The binder covers a surface made mostly of β-strands on the target, a bacterial mannose-6-phosphate isomerase type II C-terminal domain-containing protein. Acidic and hydrophobic side chains lie close together there. The binder is a 115-residue nanobody (VHH), numbered sequentially along its chain rather than by an antibody scheme. All structures and outcomes here come from computational prediction, and none has been confirmed by experiment.

Target sequence: MSNRRLARGPLSKVDKPWGSEELLASTDRYALKLIRVQKGSRPSLQFHRRKSESLVLLSGKLRVEMGESRDALAADEILPGECLDVPRGRVHRVSAIENSVIIEVSTPELDDVVRIEDDYGRTEK

Starting binder sequence: QLQLVESGGGLVQAGGSMRLSCAASRNLDYYYMGWHRQAPGKQRELVAKINAIGTYYADSVKGRFTISRDNTKNTVYLQMNSLKVEDTAVYYCAALTHRSFKKYWGQGTQVTVSS

Co-folded model of the target and the binder:
């Protein structure tokens, strides 16, 4: 018998040094996350080997660095309603100019992160 | 390559109005378009941005500046009203591609507001 109840809240929440991630949906085809980034902190400089993703800023203001390598990054400010694509292998870092809320849609490789620089001592080998 | 050419700058008295134009060499549909400014000795700052959802303005210009676009002319405008001496700067048109994260700048146009 199928479950007749509506979808529940987030599947999980993970606290990070810079904020938090809530996993809202996870299937064999995609994942959806709500990401909160605290003003003045920033996640690691990182890339993904197989995961690709798109990000939409819902509230706040971000500074995004993105490029082919740590030595070839462009940077810009991202405002609510703006979307960015992050293909496989693209080096990126997201900093919050203001407390920010992001929706991330990605392919399902949720633990696919290679950290290049980490203000919090989490660099992957 | 996208090219951006600003025009409309010059000298204006405080309290006056001025409209800047930014002509693009390509259709604007695939870019987030905006205006930045840089005063002498200061960092370049975002002034206004326009995207599919709406417009954004820096607090210092809200209610006085209006960004708009005319897609038939591939042109973005910045209408500046109630100008203050503090608005004196070089104004730059900028475009960001959302697919490849590339940023394009115009050469800038000087706006000088005299008291």
């Amino acid at each position: 018998m199928s479950n007749r109840r509506l979808a529940r809240g987030p599947l999980s929440k993970v606290d990070k040094p810079w904020g938090s991630e809530e996993l809202l949906a996870s299937t064999d085809r995609y994942a959806l996350k709500l990401i909160r980034v605290q003003k003045g902190s920033r996640p690691s400089l990182q890339f993904h080997r197989r995961k690709s993703e798109s990000l939409v800023l819902l509230s706040g203001k971000l500074r995004v660095e993105m490029g082919e390598s740590r030595d070839a990054l462009a940077a810009d400010e991202i405002l609510p309603g703006e979307c960015l694509d992050v293909p496989r292998g693209r080096v990126h870092r997201v900093s919050a100019i203001e407390n920010s809320v992001i929706i991330e849609v990605s392919t399902p490789e949720l633990d696919d992160v290679v950290r290049i620089e980490d203000d919090y001592g989490r660099t992957e080998k | 390559q996208l090219q951006l050419v600003e025009s409309g700058g010059g000298l204006v008295q405080a309290g006056g109005s001025m409209r800047l134009s930014c002509a693009a060499s390509r259709n604007l549909d695939y870019y987030y378009m905006g205006w930045h400014r840089q005063a002498p000795g200061k960092q370049r700052e975002l002034v206004a941005k326009i995207n599919a959802i709406g417009t954004y303005y820096a607090d210092s210009v809200k209610g006085r500046f209006t960004i708009s676009r005319d897609n038939t002319k591939n042109t973005v405008y910045l209408q500046m009203n109630s100008l203050k001496v503090e608005d004196t700067a070089v104004y730059y048109c900028a475009a960001l591609t959302h697919r490849s994260f590339k940023k394009y700048w115009g050469q800038g146009t000087q706006v000088t507001v005299s008291s």

At the start, the binder's CDR1 and CDR2 loops sit around target L79 to C83, while CDR3 reaches target V64, M66, A74 to D76 and L84. Every replacement is made in the binder, and each variant is built on and compared with the working design, the best one so far.

The first variant combines K49R, Y56N, H98R and F101I. In CDR2, K49 forms a salt bridge with target E82, hydrogen-bonds to the E77 backbone and rests on L79, while Y56 contacts target K61 and L79. In CDR3, H98 grazes target C83 to D85, and F101 covers the target's hydrophobic patch around V64, M66 and L84. The predicted affinity conferred by these replacements exceeds that of the starting design, and all four are carried forward. R98 gains a salt bridge and a backbone-to-backbone hydrogen bond with target D85 and lies against C83. R49 keeps the lysine's contacts, whereas N56 loses target K61 and I101 loses target V64 and M66. The new charge pair is a plausible source of the gain, though no replacement is tested alone.

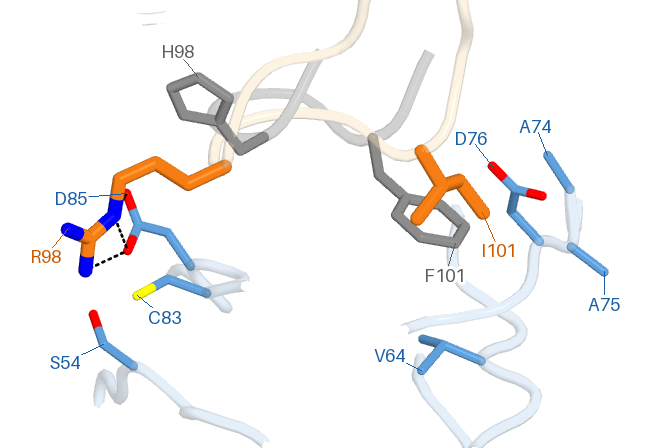
Binder F101I and H98R near target V64, D76, C83 and D85, with old side chains in gray, new ones in orange and target residues in blue. Each close-up shows one of several predicted models, with close polar atoms joined by dashes; the text counts only contacts that most of the models share.

Next come R49K, N56G and K103Y. Binder R49 engages target E77, L79 and E82, N56 leans on target L79, and K103 in CDR3 pairs with target D76. This variant is predicted to lose a great deal of affinity. It cannot be placed reliably on the target, so its contacts are unknown. Removing the charge facing D76 and loosening CDR2 with glycine may both contribute.

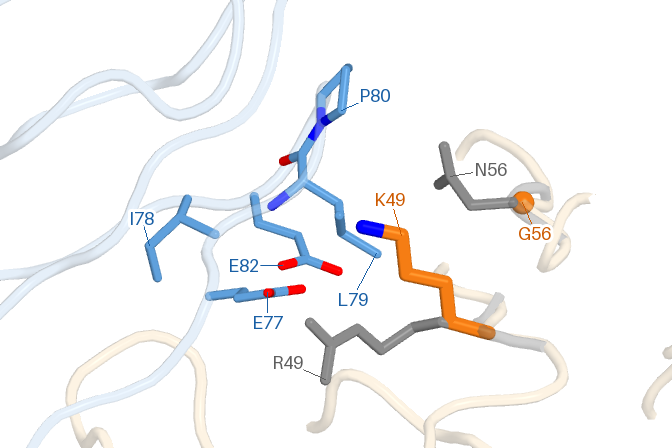
R49K and N56G laid onto the working design's pose, beside target E77, L79, P80 and E82.

Another variant pairs R98T with three reversions, R49K, N56Y and I101F. Binder R98 holds target D85, R49 and N56 share target L79, and I101 lies on target A74 to D76 and L84. Against the target, this form performs far worse in the prediction than the working design, and no dependable binding mode emerges. It amounts to the starting sequence with threonine at 98, which suggests that a short, neutral side chain serves poorly there.

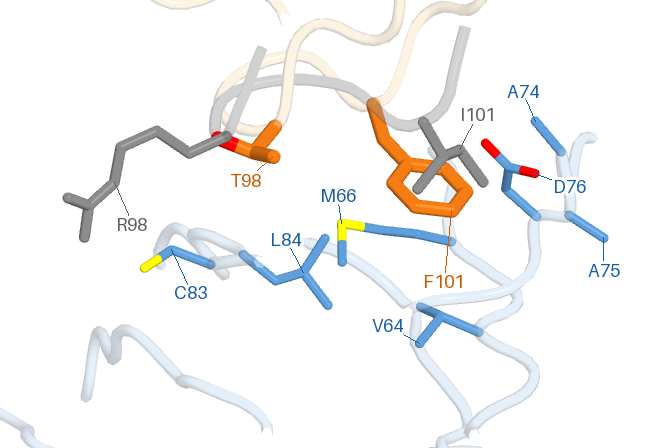
I101F and R98T with target V64, M66, D76, C83 and L84.

Y32A, I53Q, N56L and R98S span all three loops. In CDR1, Y32 lies against target E82 and hydrogen-bonds to the C83 backbone. Binder I53 covers target P80 and G81, while N56 and R98 meet target L79 and D85, respectively. The modelled affinity conferred by this set trails that of the working design by a wide margin. The complex is too uncertain to read, but alanine and serine are probably too short to replace the tyrosine's hydrogen bond and the arginine's salt bridge.

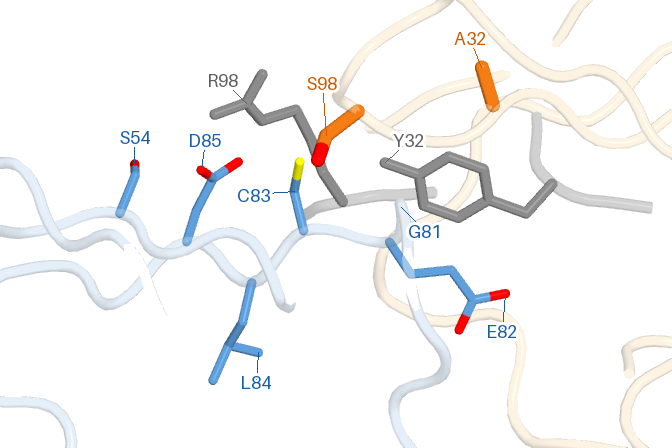
R98S and Y32A with target E82, C83, L84 and D85.

R49Y, N51Y and I53S all fall in CDR2. Binder R49 pairs with target E82, N51 hydrogen-bonds to that same glutamate and to the target's P80 backbone, and I53 sits over target P80 and G81. The variant loses much of its computed affinity and has no trustworthy placement. Two bulky rings may crowd the area around E82 while leaving its charge without a partner.

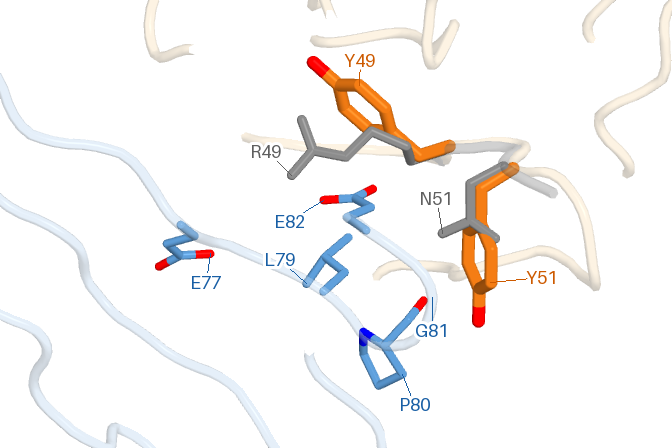
N51Y and R49Y laid onto the working design's pose, near target E77, L79, P80 and E82.

R49I and K103H alter the binder residues that form salt bridges with target E82 and D76, respectively. Against the target, this form is expected to perform far worse than the working design. Its position is unresolved. Isoleucine is uncharged and histidine mostly so at neutral pH, so the likely cost is the loss of both charge pairs.

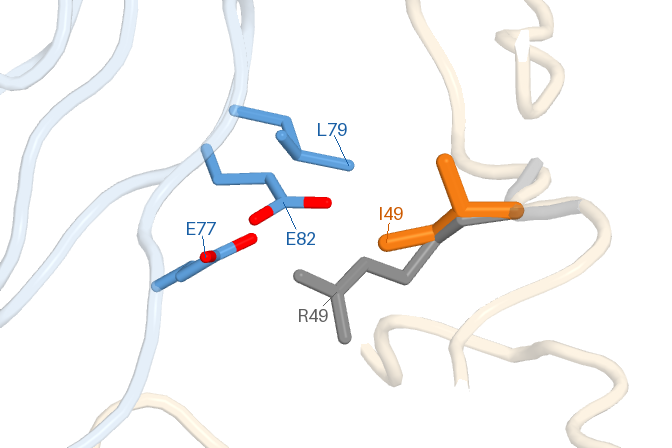
R49I laid onto the working design's pose, facing target E77, L79 and E82.

The next variant carries R49Y, K102V and K103R. Binder R49 and K103 again start from their salt bridges to target E82 and D76, while K102 only brushes target A74. The predicted affinity falls well short of the working design's, with no reliable geometry to inspect. Position 103 stays positive, but two other positive charges disappear, which plausibly suits this acidic surface poorly.

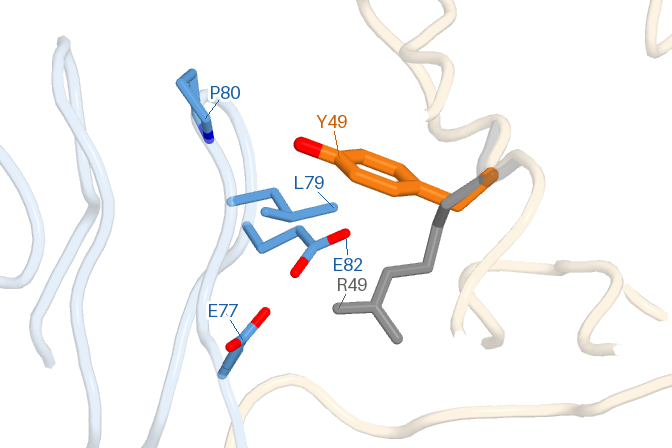
R49Y laid onto the working design's pose, with target E77, L79, P80 and E82.

N56A and R98L change one binder residue resting on target L79 and another bound to target C83 and D85. This variant loses affinity in the model. A56 and L98 make only glancing contact with those partners, although binder I101 picks up target V64. Leucine cannot pair with the aspartate, and the backbone hydrogen bond goes too. That probably matters, but the thinner contact at 56 may share the blame.

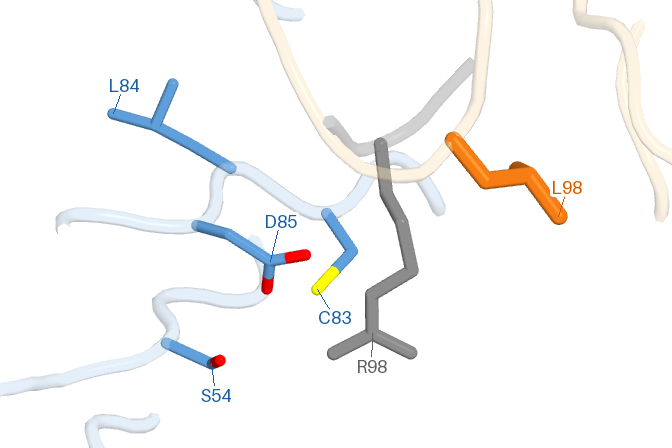
R98L beside target S54, C83, L84 and D85.

N51L, I53T, R98Y and K103R come together. Binder N51 and I53 contact the target's P80 to E82 stretch, while R98 and K103 pair with target D85 and D76. Against the target, this form is computed to perform much worse than the working design, and the model settles on no clear arrangement. Leucine lacks the asparagine's hydrogen-bonding side chain and tyrosine lacks the arginine's charge, so either could be responsible.

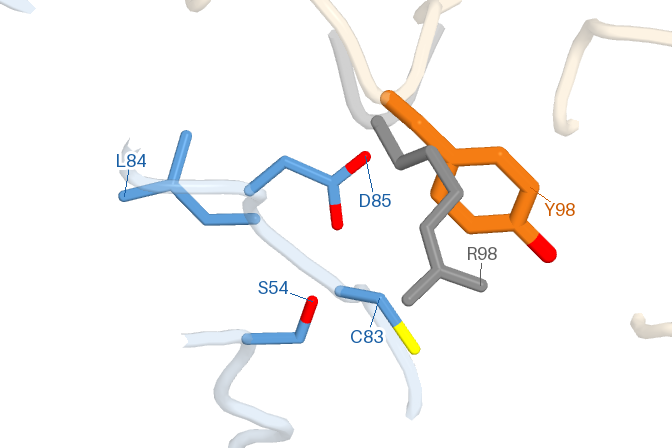
R98Y beside target S54, C83, L84 and D85.

T97N and S100T alter two CDR3 residues that have no lasting contact with the target. The predicted affinity conferred by the pair exceeds that of the working design, and both are kept. N97 still makes no consistent contact, and T100 only skims target M66, A74 and R90. Elsewhere, binder Y32, L96 and R99 gain packing against target C83, D76 and D85, respectively, while I53 slips off target P80 and I101 off target A74. The benefit seems indirect, perhaps through a shift in how CDR3 sits.

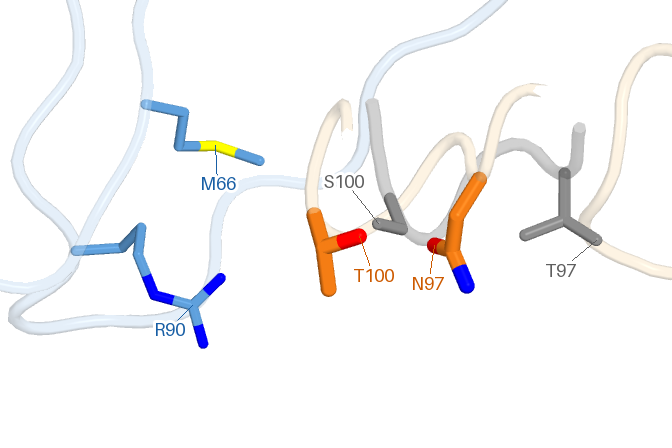
S100T and T97N with target M66 and R90.

M33V, A52P and I101F follow. Binder M33 in CDR1 and A52 in CDR2 have no regular target partners, while I101 now touches target V64, M66, A75, D76, I78 and L84. The variant gains predicted affinity and becomes the working design. F101 keeps all those contacts and adds target A74, while V33 and P52 remain off the interface. The larger ring may cover the hydrophobic patch more fully, and proline may stiffen CDR2, but their effects cannot be separated.

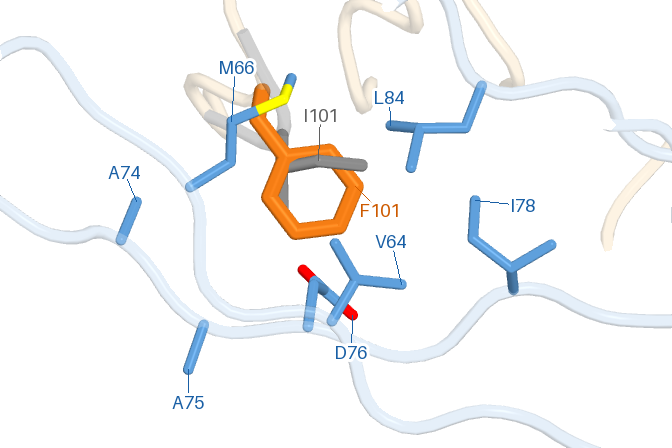
I101F among target V64, M66, A74, I78 and L84.

The next set is Y30V, R49Y, L96H and T100E. Binder Y30 lightly touches target D85, and T100 grazes target M66 and R90. Binder R49 now bridges both target D76 and E82, and L96 lies against that same aspartate. Against the target, this form is predicted to perform far worse than the working design, and it yields no credible complex. Removing the arginine while adding a glutamate probably weakens the charge match with the site.

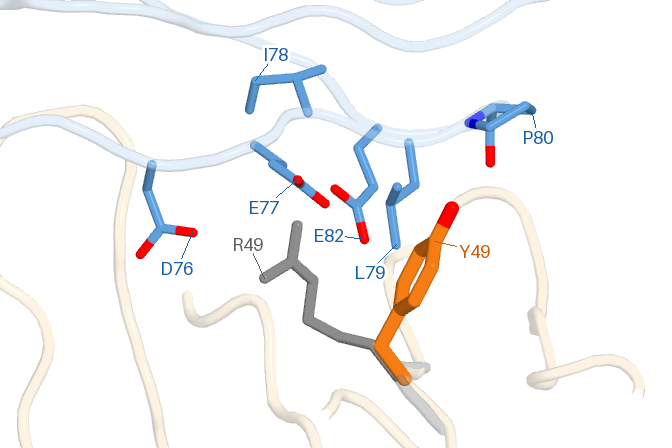
R49Y laid onto the working design's pose, near target D76, E77, L79 and E82.

Another variant combines N51T, R98I, T100I and F101Y. Binder N51 rests on target G81 and E82, R98 holds target D85, T100 skims target M66 and R90, and F101 covers the hydrophobic patch. The computed affinity conferred by these replacements lags far behind that of the working design. With the binding mode uncertain, the lost D85 salt bridge and a hydroxyl brought into a nonpolar patch are only candidate explanations.

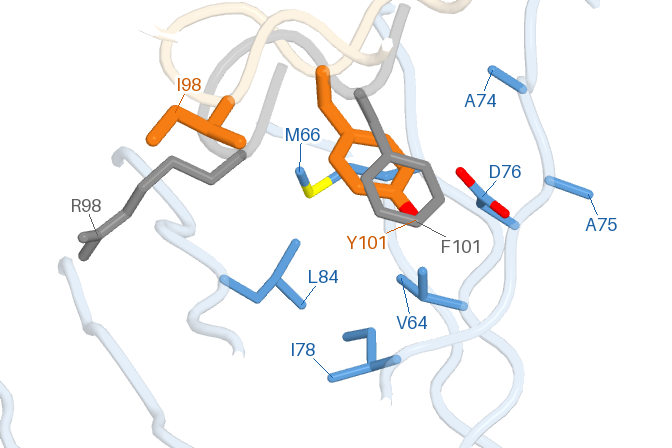
F101Y and R98I with target V64, M66, D76, I78 and L84.

Y30N and Y32K are confined to CDR1. Binder Y30 brushes target D85, while Y32 lies over target E82 and C83 and hydrogen-bonds to the latter's backbone. The variant suffers a large loss of predicted affinity. K32 forms salt bridges with target D76 and E82 but gives up C83, N30 makes no stable contact, and binder F101 loses target I78. Extra charge pairing apparently fails to make up for the tyrosines, even on an acidic surface.

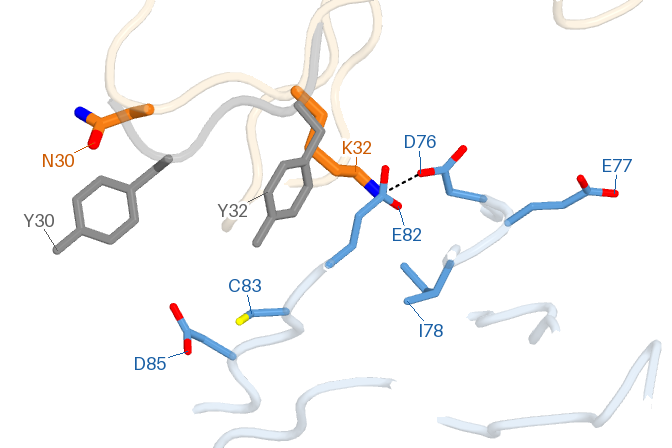
Y32K and Y30N with target D76, E82, C83 and D85.

R49K, N56Y and R98T are now tried on the current working design. Binder R49 bridges target D76 and E82, N56 touches target L79 and hydrogen-bonds to the P80 backbone, and R98 engages target C83 and D85. Against the target, this form performs far worse in the model. K49 keeps its salt bridge to E82 but not to D76, and Y56 trades the P80 bond for one to target K61. T98 retains only the backbone bond to D85, and binder R99 loses its packing there as well. Poorer engagement of both aspartates is a likely cause.

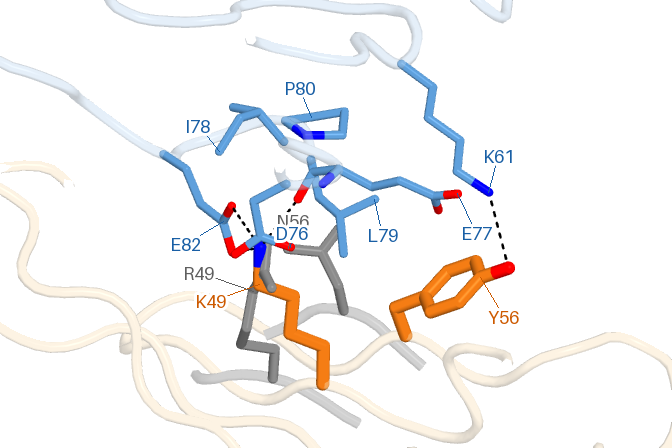
R49K and N56Y with target K61, D76, L79, P80 and E82.

R49K and N56Y are then made with R98 left in place, again replacing the binder's links to target D76 and E82 and to target L79 and P80. The predicted affinity conferred by this pair trails that of the working design. K49 still pairs with E82 but loses target D76 and the E77 backbone, and Y56 keeps only L79. Packing also weakens between binder R98 and target D85, and between binder F101 and target I78. Arginine's broad charged head may span two carboxylates better than lysine can. The drop is smaller than in the preceding variant, which differs only by R98T, so R98 appears to make a contribution of its own.

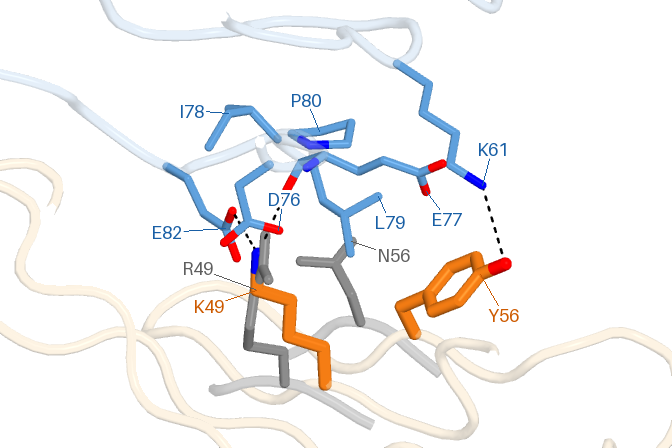
R49K and N56Y with target D76, E77, L79, P80 and E82.

The best design overall is the one produced by M33V, A52P and I101F, and its predicted binding is far better than that of the start. It differs from the starting sequence by M33V, K49R, A52P, Y56N, T97N, H98R and S100T, with position 101 back at phenylalanine.

Final binder sequence: QLQLVESGGGLVQAGGSMRLSCAASRNLDYYYVGWHRQAPGKQRELVARINPIGTNYADSVKGRFTISRDNTKNTVYLQMNSLKVEDTAVYYCAALNRRTFKKYWGQGTQVTVSS

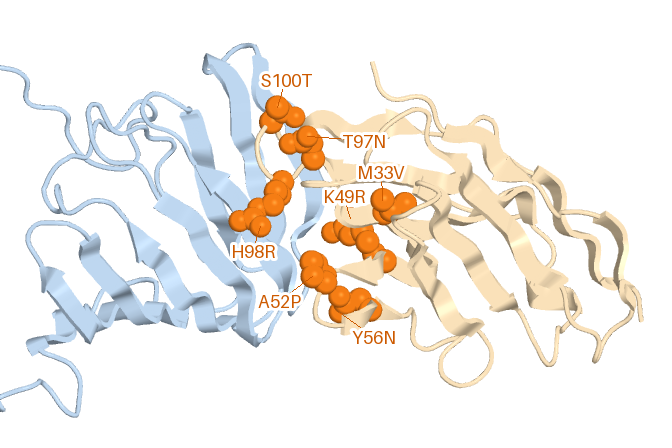
The whole final complex, with the target in pale blue, the binder in pale orange and side chains that differ from the start as orange spheres.

The predictions favor a binder that meets the target's D76, E82 and D85 with well-placed positive side chains. The clearest case is arginine at binder position 98, which holds D85 through both side chain and backbone, with R99 pairing alongside it. Binder R49 spans D76 and E82, and K103 adds another charge at D76. Among the neutral positions, the models favor tyrosine at 32 to reach the target's C83 backbone, and a large hydrophobic residue at 101, phenylalanine in the best design, to cover target V64, M66, I78 and L84. Binder N51, I53 and N56 fit around target L79 to E82, while V33, P52, N97 and T100 may help indirectly.

The changes to avoid, according to the predictions, are removing the positive charge at 49, 98 or 103, replacing the tyrosine at 32 even with a residue that adds salt bridges, and possibly losing the asparagine at 51. These preferences come mostly from grouped replacements, so they are firmer as an overall pattern than at any single position.